Nanobody variants against a YokU family protein

The target was a YokU family protein from Bacillaceae.

Target sequence: MQCKWCNSVNAFDSLEPAYWELPDGTRAVEMKDVPSIKCPDCDMVYIEEDMIEKIETHLMLINTKNLGATFTFKEFMDQPTLLKKNYFALNENS

Starting nanobody (both chains numbered sequentially): QVQLQESGGGLVQAGGSLRLSCAASEHTFDIPMMGWFRQAPGKEREFVAAINWDDGRTYYADSVKGRFTISRDNAKRTQYLQMSSLKPEDTAVYYCAALAPLGTGSSLVYREYWGQGTQVTVSS

Structure prediction before any mutation:
């Protein structure tokens, strides 16, 4: 695939560990298997802006106390959202 | 958090030159890569140029090779894009961008940081 940052065609999807500070500032967590892009030609490994926004939005919508200090991206995204359930219910009634 | 501030955009005649600057905010971690992207009306944002901050390697889109030069000043935490032989098709909002660690944490994976953009208009 094309690397956004050097225009190489040799970039590929990867799953990478990343550290994330919780929104309340209380602790950092390790998130495993975060969808990332790896480019062997410019040596960059990065998470795209849309994925960052997705992760940070989800962090604001879930209860993180059940996740512990280390969890996977899948475990993270599988957490139920409090606002999503309530919001979808309101939208379907309108 | 990395904050990026562009300057140097404006209106220029075809065949002319402009120099864009982008300063990165003071922070406690290195920025391994900085670059420029552009977005014309009705088009997707596209890569223009990038520079590896450690070794100075440069990368260019085919459409700008030979006309644009990216450079850096490590002491000022500033990158520059010298644009020459400008064409009307170079008209776009130009965005400074950087790859840097997430927040203040240590990470082996980078995220993208974006400036607000500066308008470059090339008239015929």
């Amino acid at each position: 695939m094309q690397c956004k940052w050097c225009n190489s065609v040799n970039a590929f999807d990867s799953l990478e560990p990343a550290y994330w500070e919780l929104p309340d500032g209380t602790r950092a967590v390790e998130m495993k298997d975060v969808p990332s892009i790896k480019c062997p030609d410019c040596d960059m490994v990065y998470i795209e802006e849309d994925m960052i926004e997705k992760i940070e939005t989800h962090l604001m919508l879930i209860n993180t106390k059940n996740l512990g200090a280390t969890f996977t991206f899948k475990e993270f995204m599988d957490q139920p959202t409090l606002l999503k359930k309530n919001y979808f219910a309101l939208n379907e009634n309108s | 958090q990395v904050q990026l501030q562009e300057s140097g955009g404006g209106l220029v005649q075809a065949g002319g030159s402009l120099r864009l600057s982008c300063a990165a905010s003071e922070h406690t971690f290195d920025i391994p890569m900085m670059g420029w992207f552009r977005q014309a009306p009705g088009k997707e944002r596209e890569f223009v140029a990038a520079i590896n901050w450690d070794d100075g390697r440069t990368y260019y889109a085919d459409s700008v090779k030979g006309r644009f030069t990216i450079s850096r000043d490590n002491a000022k935490r500033t990158q520059y894009l010298q644009m020459s032989s400008l064409k009307p098709e170079d008209t776009a909002v130009y965005y400074c961008a950087a790859l840097a660690p997430l927040g203040t944490g240590s990470s082996l994976v980078y995220r993208e940081y974006w400036g607000q953009g500066t308008q470059v208009t090339v008239s015929s």

All structures and effects described here were computed, with each outcome decided by a prediction and none by experiment.

The first variant replaced the binder's Tyr59 with Leu and Leu99 with Phe, and computed binding went down sharply. Tyr59, in CDR2, had rested against target Cys6 and Cys42, and Leu99, in CDR3, against target Trp5, Met44 and Tyr46. No reliable complex was predicted, so losing one aromatic ring could not be separated from adding the other.

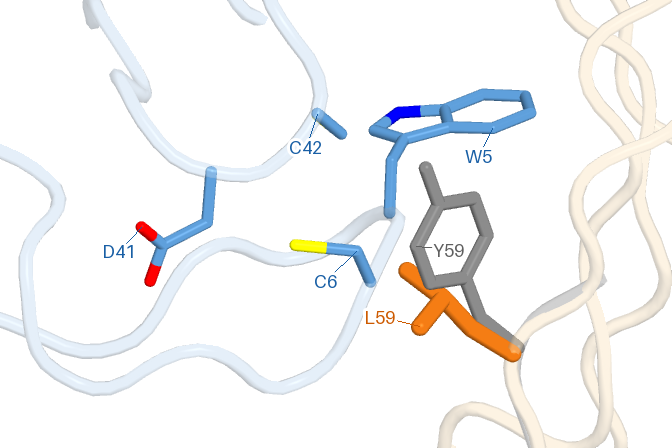
Tyr59 to Leu overlaid on the earlier pose near target Cys6 and Cys42, with the old side chain gray, the new one orange and target residues blue. In every panel, a dashed line is a polar contact in that particular model; the description keeps to bonds found in a majority of the models.

Gly35 to Arg, Arg57 to Tyr and Leu99 to Met together ranked far lower. The variant had no dependable pose. It removed Arg57's salt bridge to target Asp43 and put a long, charged side chain where CDR1's Gly35 had grazed target Trp5, either of which could have been costly.

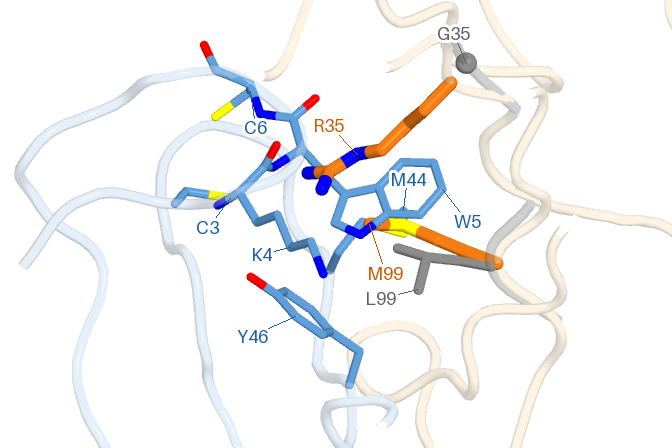
Leu99 to Met and Gly35 to Arg overlaid on the earlier pose near target Trp5, Met44 and Tyr46.

With Tyr59 to His and Leu99 to Gln, computed binding fell steeply. His59 kept both cysteine contacts, whereas Gln99 retained target Trp5 and Met44 but lost Tyr46. Binder Leu102 also left target Trp20. New hydrogen bonds from CDR2 to the target backbone evidently did not compensate, and a polar amide may have suited the hydrophobic site at 99 poorly.

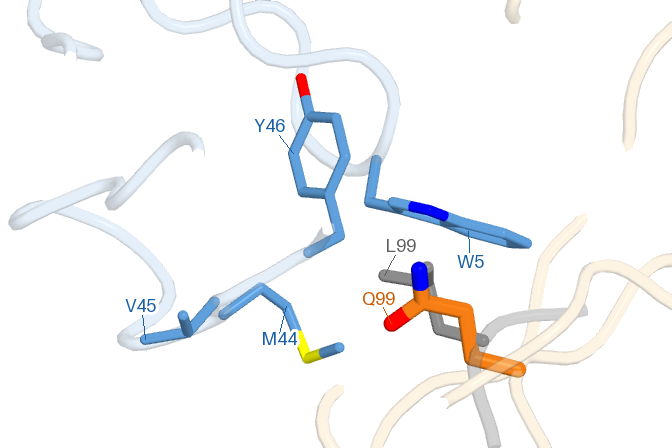
Leu99 to Gln beside target Trp5, Met44 and Tyr46.

Leu99 to Tyr, Tyr110 to Trp and Glu112 to Ile ranked far below the starting design. Tyr110 had paired its backbone with target Val45 and Ile47, and Glu112 had formed a salt bridge with target Lys4 and a hydrogen bond with Trp5. The larger rings may have crowded the interface, but the predicted pose was too uncertain to tell.

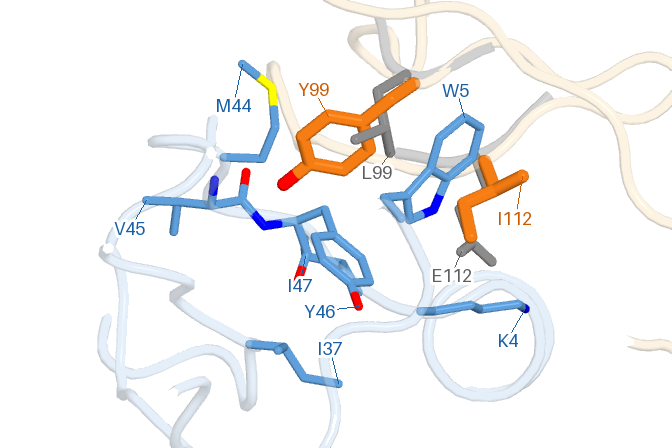
Leu99 to Tyr and Glu112 to Ile overlaid on the earlier pose near target Lys4, Trp5 and Tyr46.

Three CDR3 replacements, Leu102 to Met, Thr104 to Gly and Arg111 to Asn, sent computed binding far down. Met102 kept target Trp20 and reached Ile52, but Gly104 lost the hydrogen bond to target Glu21. Asn111, short and uncharged, kept neither the arginine's salt bridge to target Glu56 nor its contact with Ile52. These losses plausibly outweighed the gain.

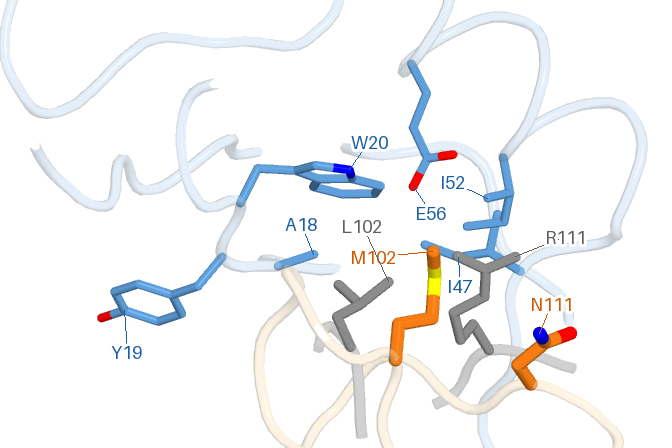
Leu102 to Met and Arg111 to Asn near target Trp20, Ile52 and Glu56.

The variant combining Leu99 to Phe with Glu112 to Tyr ranked much lower. Both original residues had touched target Trp5, and two rings may have been too bulky there, although no credible pose emerged to confirm this.

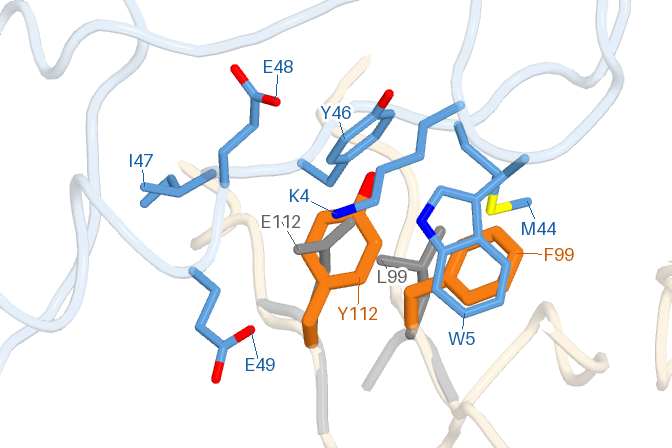
Glu112 to Tyr and Leu99 to Phe overlaid on the earlier pose near target Lys4 and Trp5.

Pro32 to Ala, Thr104 to Ser and Gly105 to Glu left computed binding about level, and the starting sequence remained the working design. In CDR1, Ala32 only brushed target Met44, against which the proline had packed. Ser104 traded the hydrogen bond to target Glu21 for contact with Tyr19, and position 105 still had no lasting partner.

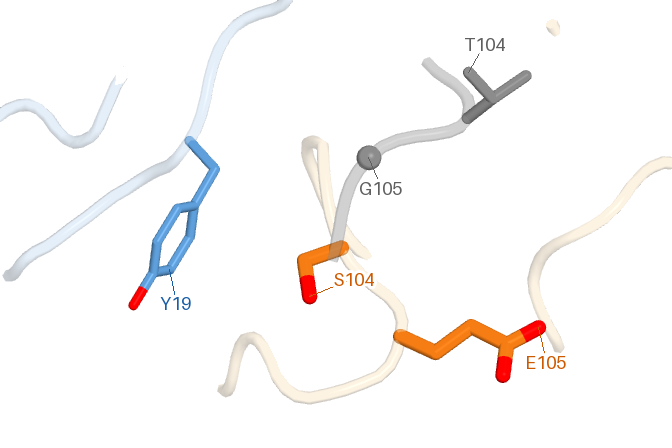
Thr104 to Ser and Gly105 to Glu near target Tyr19, with the earlier binder overlaid on the new pose.

With Ala100 to Gly, Thr104 to Ser and Glu112 to Thr, computed binding went up, and this variant became the working design. Thr112 still touched target Trp5. It gave up the glutamate's polar bonds to Lys4 and Trp5 but also removed a negative charge near target Glu49, which may have been the better trade. Ser104 kept the bond to target Glu21, position 100 stayed clear of the target, and binder Leu102 gained target Ile47. No single replacement could be credited.

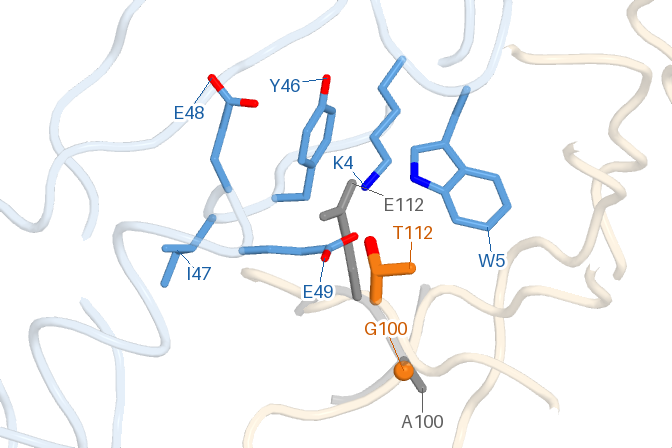
Glu112 to Thr and Ala100 to Gly near target Lys4, Trp5 and Glu49.

Pro32 to Val, Met33 to Trp and Ser107 to Val ranked far below the new working design. Met33 had fitted against target Trp5, Cys42 and Met44, where a rigid indole might lack room, while Ser107 had only skimmed the target around Tyr19. Without a trustworthy pose, the cause stayed open.

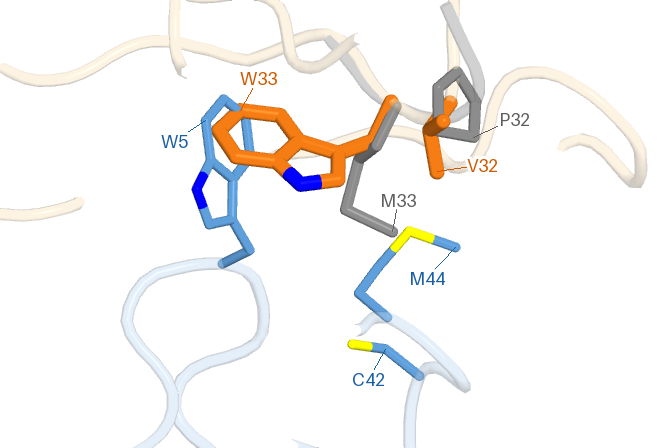
Met33 to Trp and Pro32 to Val overlaid on the earlier pose near target Trp5, Cys42 and Met44.

Pro32 to Ala with Leu99 to Ala ranked higher, and both were carried forward. Each reduced contact with target Met44, and Ala99 touched only Trp5. However, binder Tyr110 regained a contact with Met44 that the previous working design had lost, and Thr112 acquired a hydrogen bond to target Lys4. A small residue at 99 may have let CDR3 settle more closely, consistent with the low rank of variants carrying Phe, Met, Gln or Tyr there, though it was not tested alone.

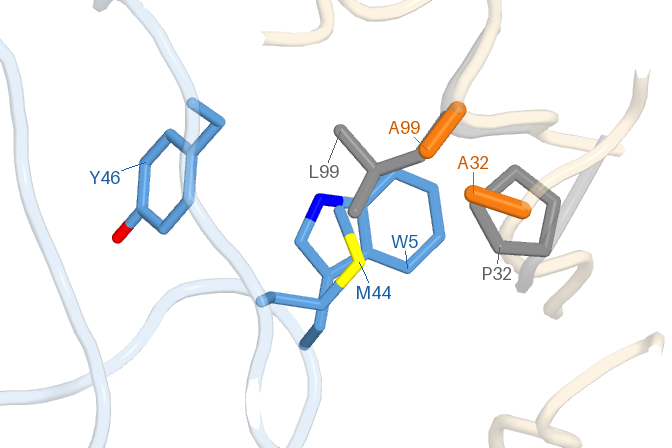
Leu99 to Ala and Pro32 to Ala beside target Trp5, Met44 and Tyr46.

Computed binding was essentially unchanged by Ser104 to Pro and Leu108 to Asn, which were not retained. Pro104 lay against target Glu21 in place of a hydrogen bond, and position 108 only grazed target Val45 with either side chain.

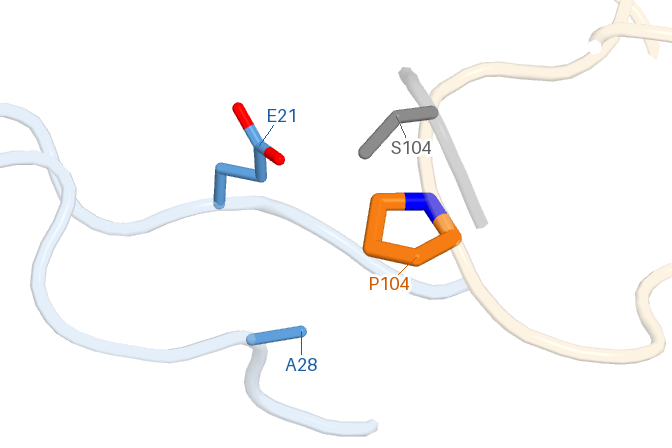
Ser104 to Pro near target Glu21, with the earlier binder overlaid on the new pose.

Tyr59 to Leu with Val109 to Glu brought a large drop in computed binding. The pose was unreliable. Besides removing the ring beside the target cysteines, the variant put a carboxylate where Val109 had met target Val45, Tyr46 and Ile47, a hydrophobic surface likely to disfavor charge.

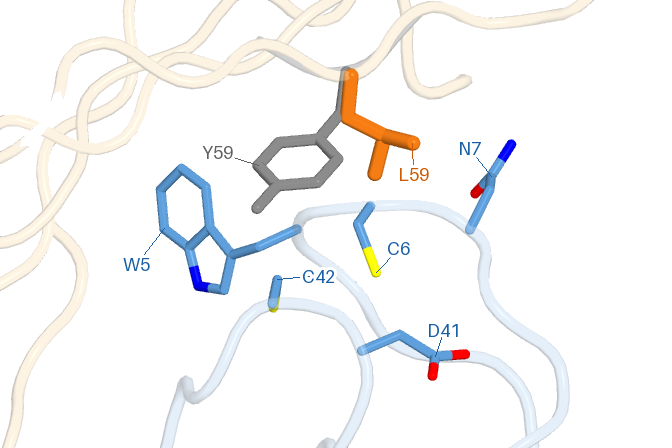
Tyr59 to Leu overlaid on the earlier pose near target Cys6 and Cys42.

Ala32 to Ile, Ser107 to Met and the reversion of Thr112 to Glu ranked much lower. Glu112 restored the salt bridge to target Lys4 but again sat near target Glu49. Binder Tyr110 lost its backbone bond to target Ile47, and Leu102 and Arg111 lost hydrophobic contacts, while Ile32 and Met107 added none. The result fitted the idea that an acid at 112 was a net cost.

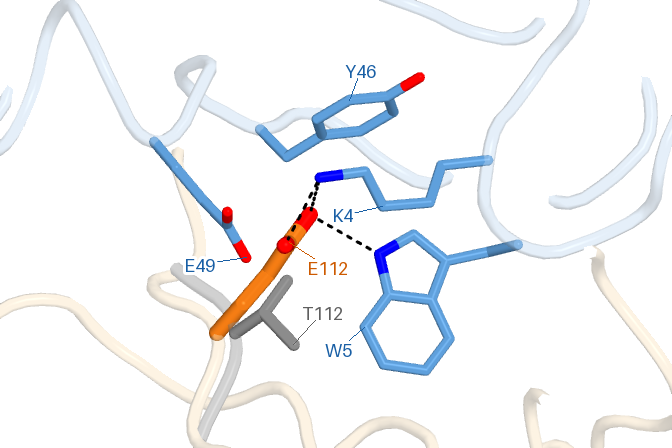
Thr112 to Glu among target Lys4, Trp5 and Glu49.

A variant with Gly35 to Ala and Tyr110 to Arg ranked about the same and was not kept. Ala35 gained contact with target Trp5 as binder Ala50 lost it. Arg110 preserved the contact with target Met44 and both backbone bonds, suggesting that this position did not require a ring.

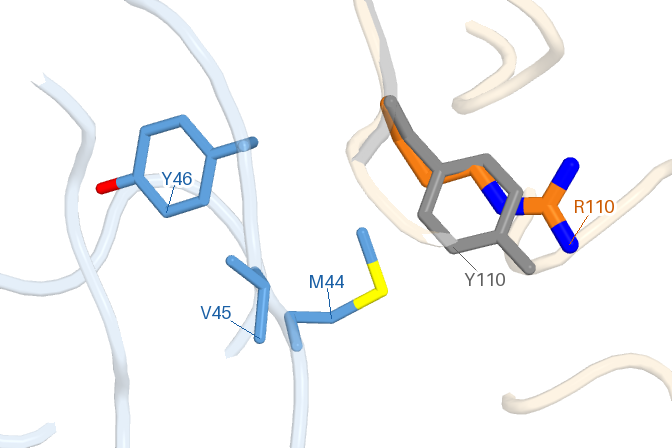
Tyr110 to Arg beside target Met44, Val45 and Tyr46.

After Leu102 to Arg, Ser106 to Phe and Tyr110 to Phe, computed binding went down markedly. Phe110 kept the tyrosine's contacts, and position 106 still only brushed target Tyr19. Arg102 formed a salt bridge with target Glu56 but abandoned Trp20 and Ile47, making lost hydrophobic contact the likeliest explanation.

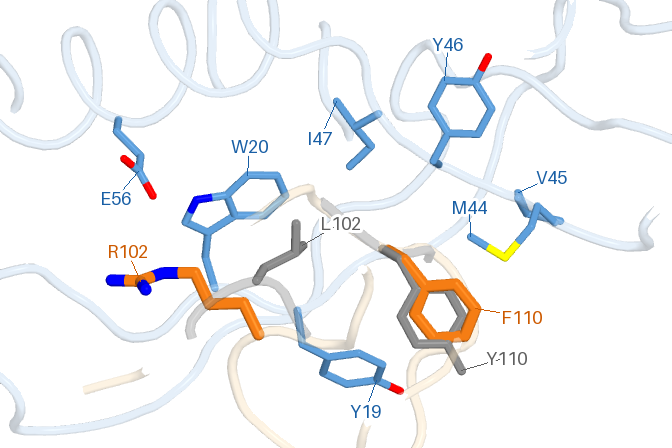
Tyr110 to Phe and Leu102 to Arg near target Trp20, Met44 and Glu56.

Leu102 to Lys, Tyr110 to Gly and Thr112 to Tyr ranked far lower. No pose was predicted with confidence. Charge beside target Trp20, a flexible glycine in the backbone pairing and bulk beside target Lys4 were all possible causes.

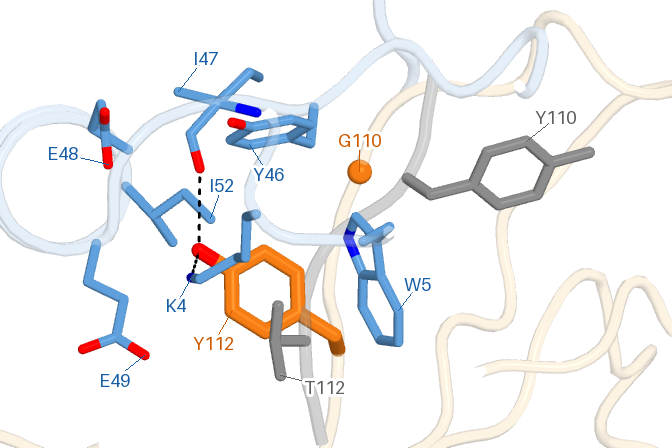
Thr112 to Tyr and Tyr110 to Gly overlaid on the earlier pose near target Lys4, Trp5 and Ile47.

Computed binding dropped heavily with the binder's Asn52 to Gly, Tyr59 to Glu and Ser107 to Gly. None of the new residues held a contact, the nanobody shifted, and its framework Phe47 left target Cys6 and Asn7. Of the three original residues, only Tyr59 had packed firmly, so its loss may have mattered most.

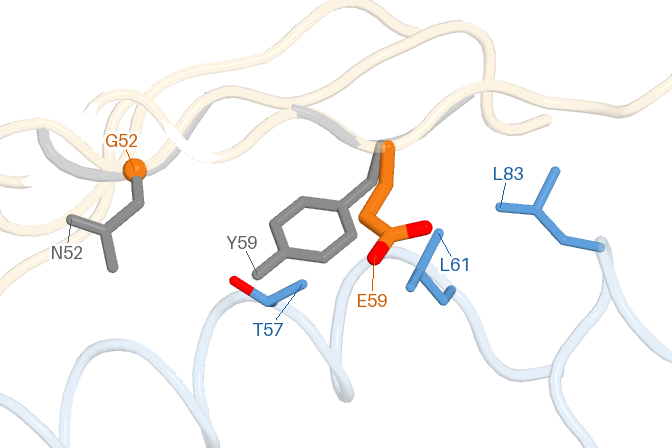
Tyr59 to Glu and Asn52 to Gly with target Thr57, Leu61 and Leu83, the earlier binder overlaid on the new pose.

Ala50 to Met, Leu102 to Trp and Arg111 to Met ranked well below the working design. The variant enlarged the residues facing target Trp5 and Trp20 and removed the charge paired with target Glu56. Its placement was too uncertain to distinguish these effects.

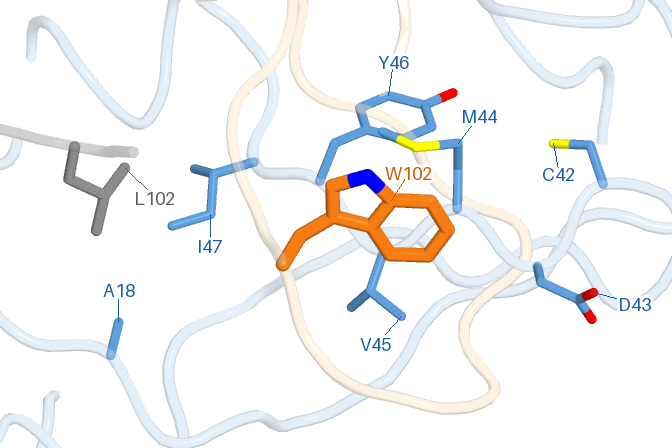
Leu102 to Trp overlaid on the earlier pose near target Ala18, Val45 and Ile47.

Leu102 to Ala, Gly105 to Pro and Leu108 to Pro raised computed binding, and all three were kept. Ala102 retained target Trp20 but lost Ile47, Pro105 brushed target Glu21, and Pro108 moved from the edge of target Val45 onto Pro17 and Tyr19. Binder Gly103 and Ser104 formed new backbone hydrogen bonds with target Glu21 and Tyr19, respectively. The prolines and the smaller side chain may together have shaped CDR3 to pair with this strand.

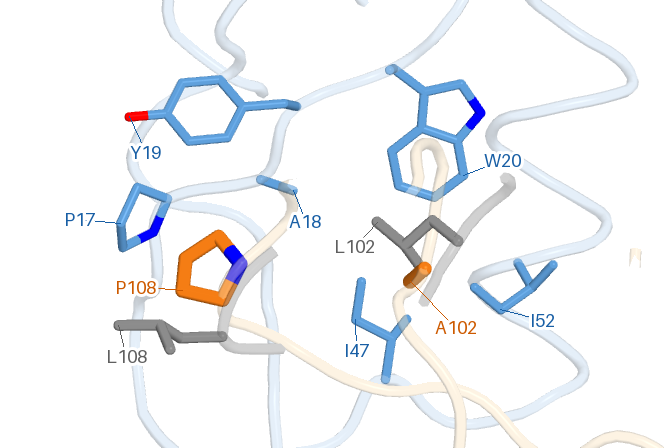
Leu102 to Ala and Leu108 to Pro beside target Pro17, Tyr19 and Trp20.

This variant was the best overall, ranking far above the start with a confidently predicted interface. It carried Ala32, Ala99, Gly100, Ala102, Ser104, Pro105, Pro108 and Thr112.

Final sequence: QVQLQESGGGLVQAGGSLRLSCAASEHTFDIAMMGWFRQAPGKEREFVAAINWDDGRTYYADSVKGRFTISRDNAKRTQYLQMSSLKPEDTAVYYCAAAGPAGSPSSPVYRTYWGQGTQVTVSS

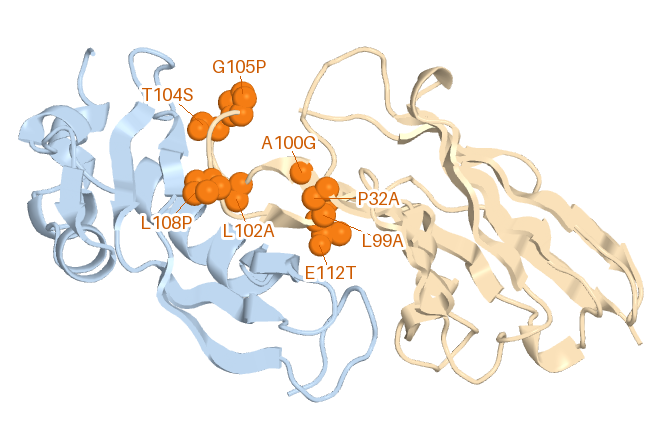
The final complex, with the target pale blue, the binder pale orange and side chains that differ from the start as orange spheres.

The predictions favored a binder that surrounded target Trp5 with hydrophobic residues, namely Met33, Phe47 and alanines at 50, 97 and 99, and kept Tyr59 against the target cysteines. CDR3 did best paired with two target strands, through the backbone of 110 at Val45 and Ile47 and the backbones of 103 and 104 at Glu21 and Tyr19. It was supported by a small nonpolar residue at 102, prolines at 105 and 108, and a hydrophobic Val109. Arg57 and Arg111 matched target Asp43 and Glu56, while a small, neutral Thr112 bonded to target Lys4.

The predictions disfavored variants with bulk around target Trp5, charge at 102 or 109, an acid at 112 near target Glu49, or loss of Tyr59 or either arginine. Because replacements were always made in combination, these preferences remained inferences about individual positions.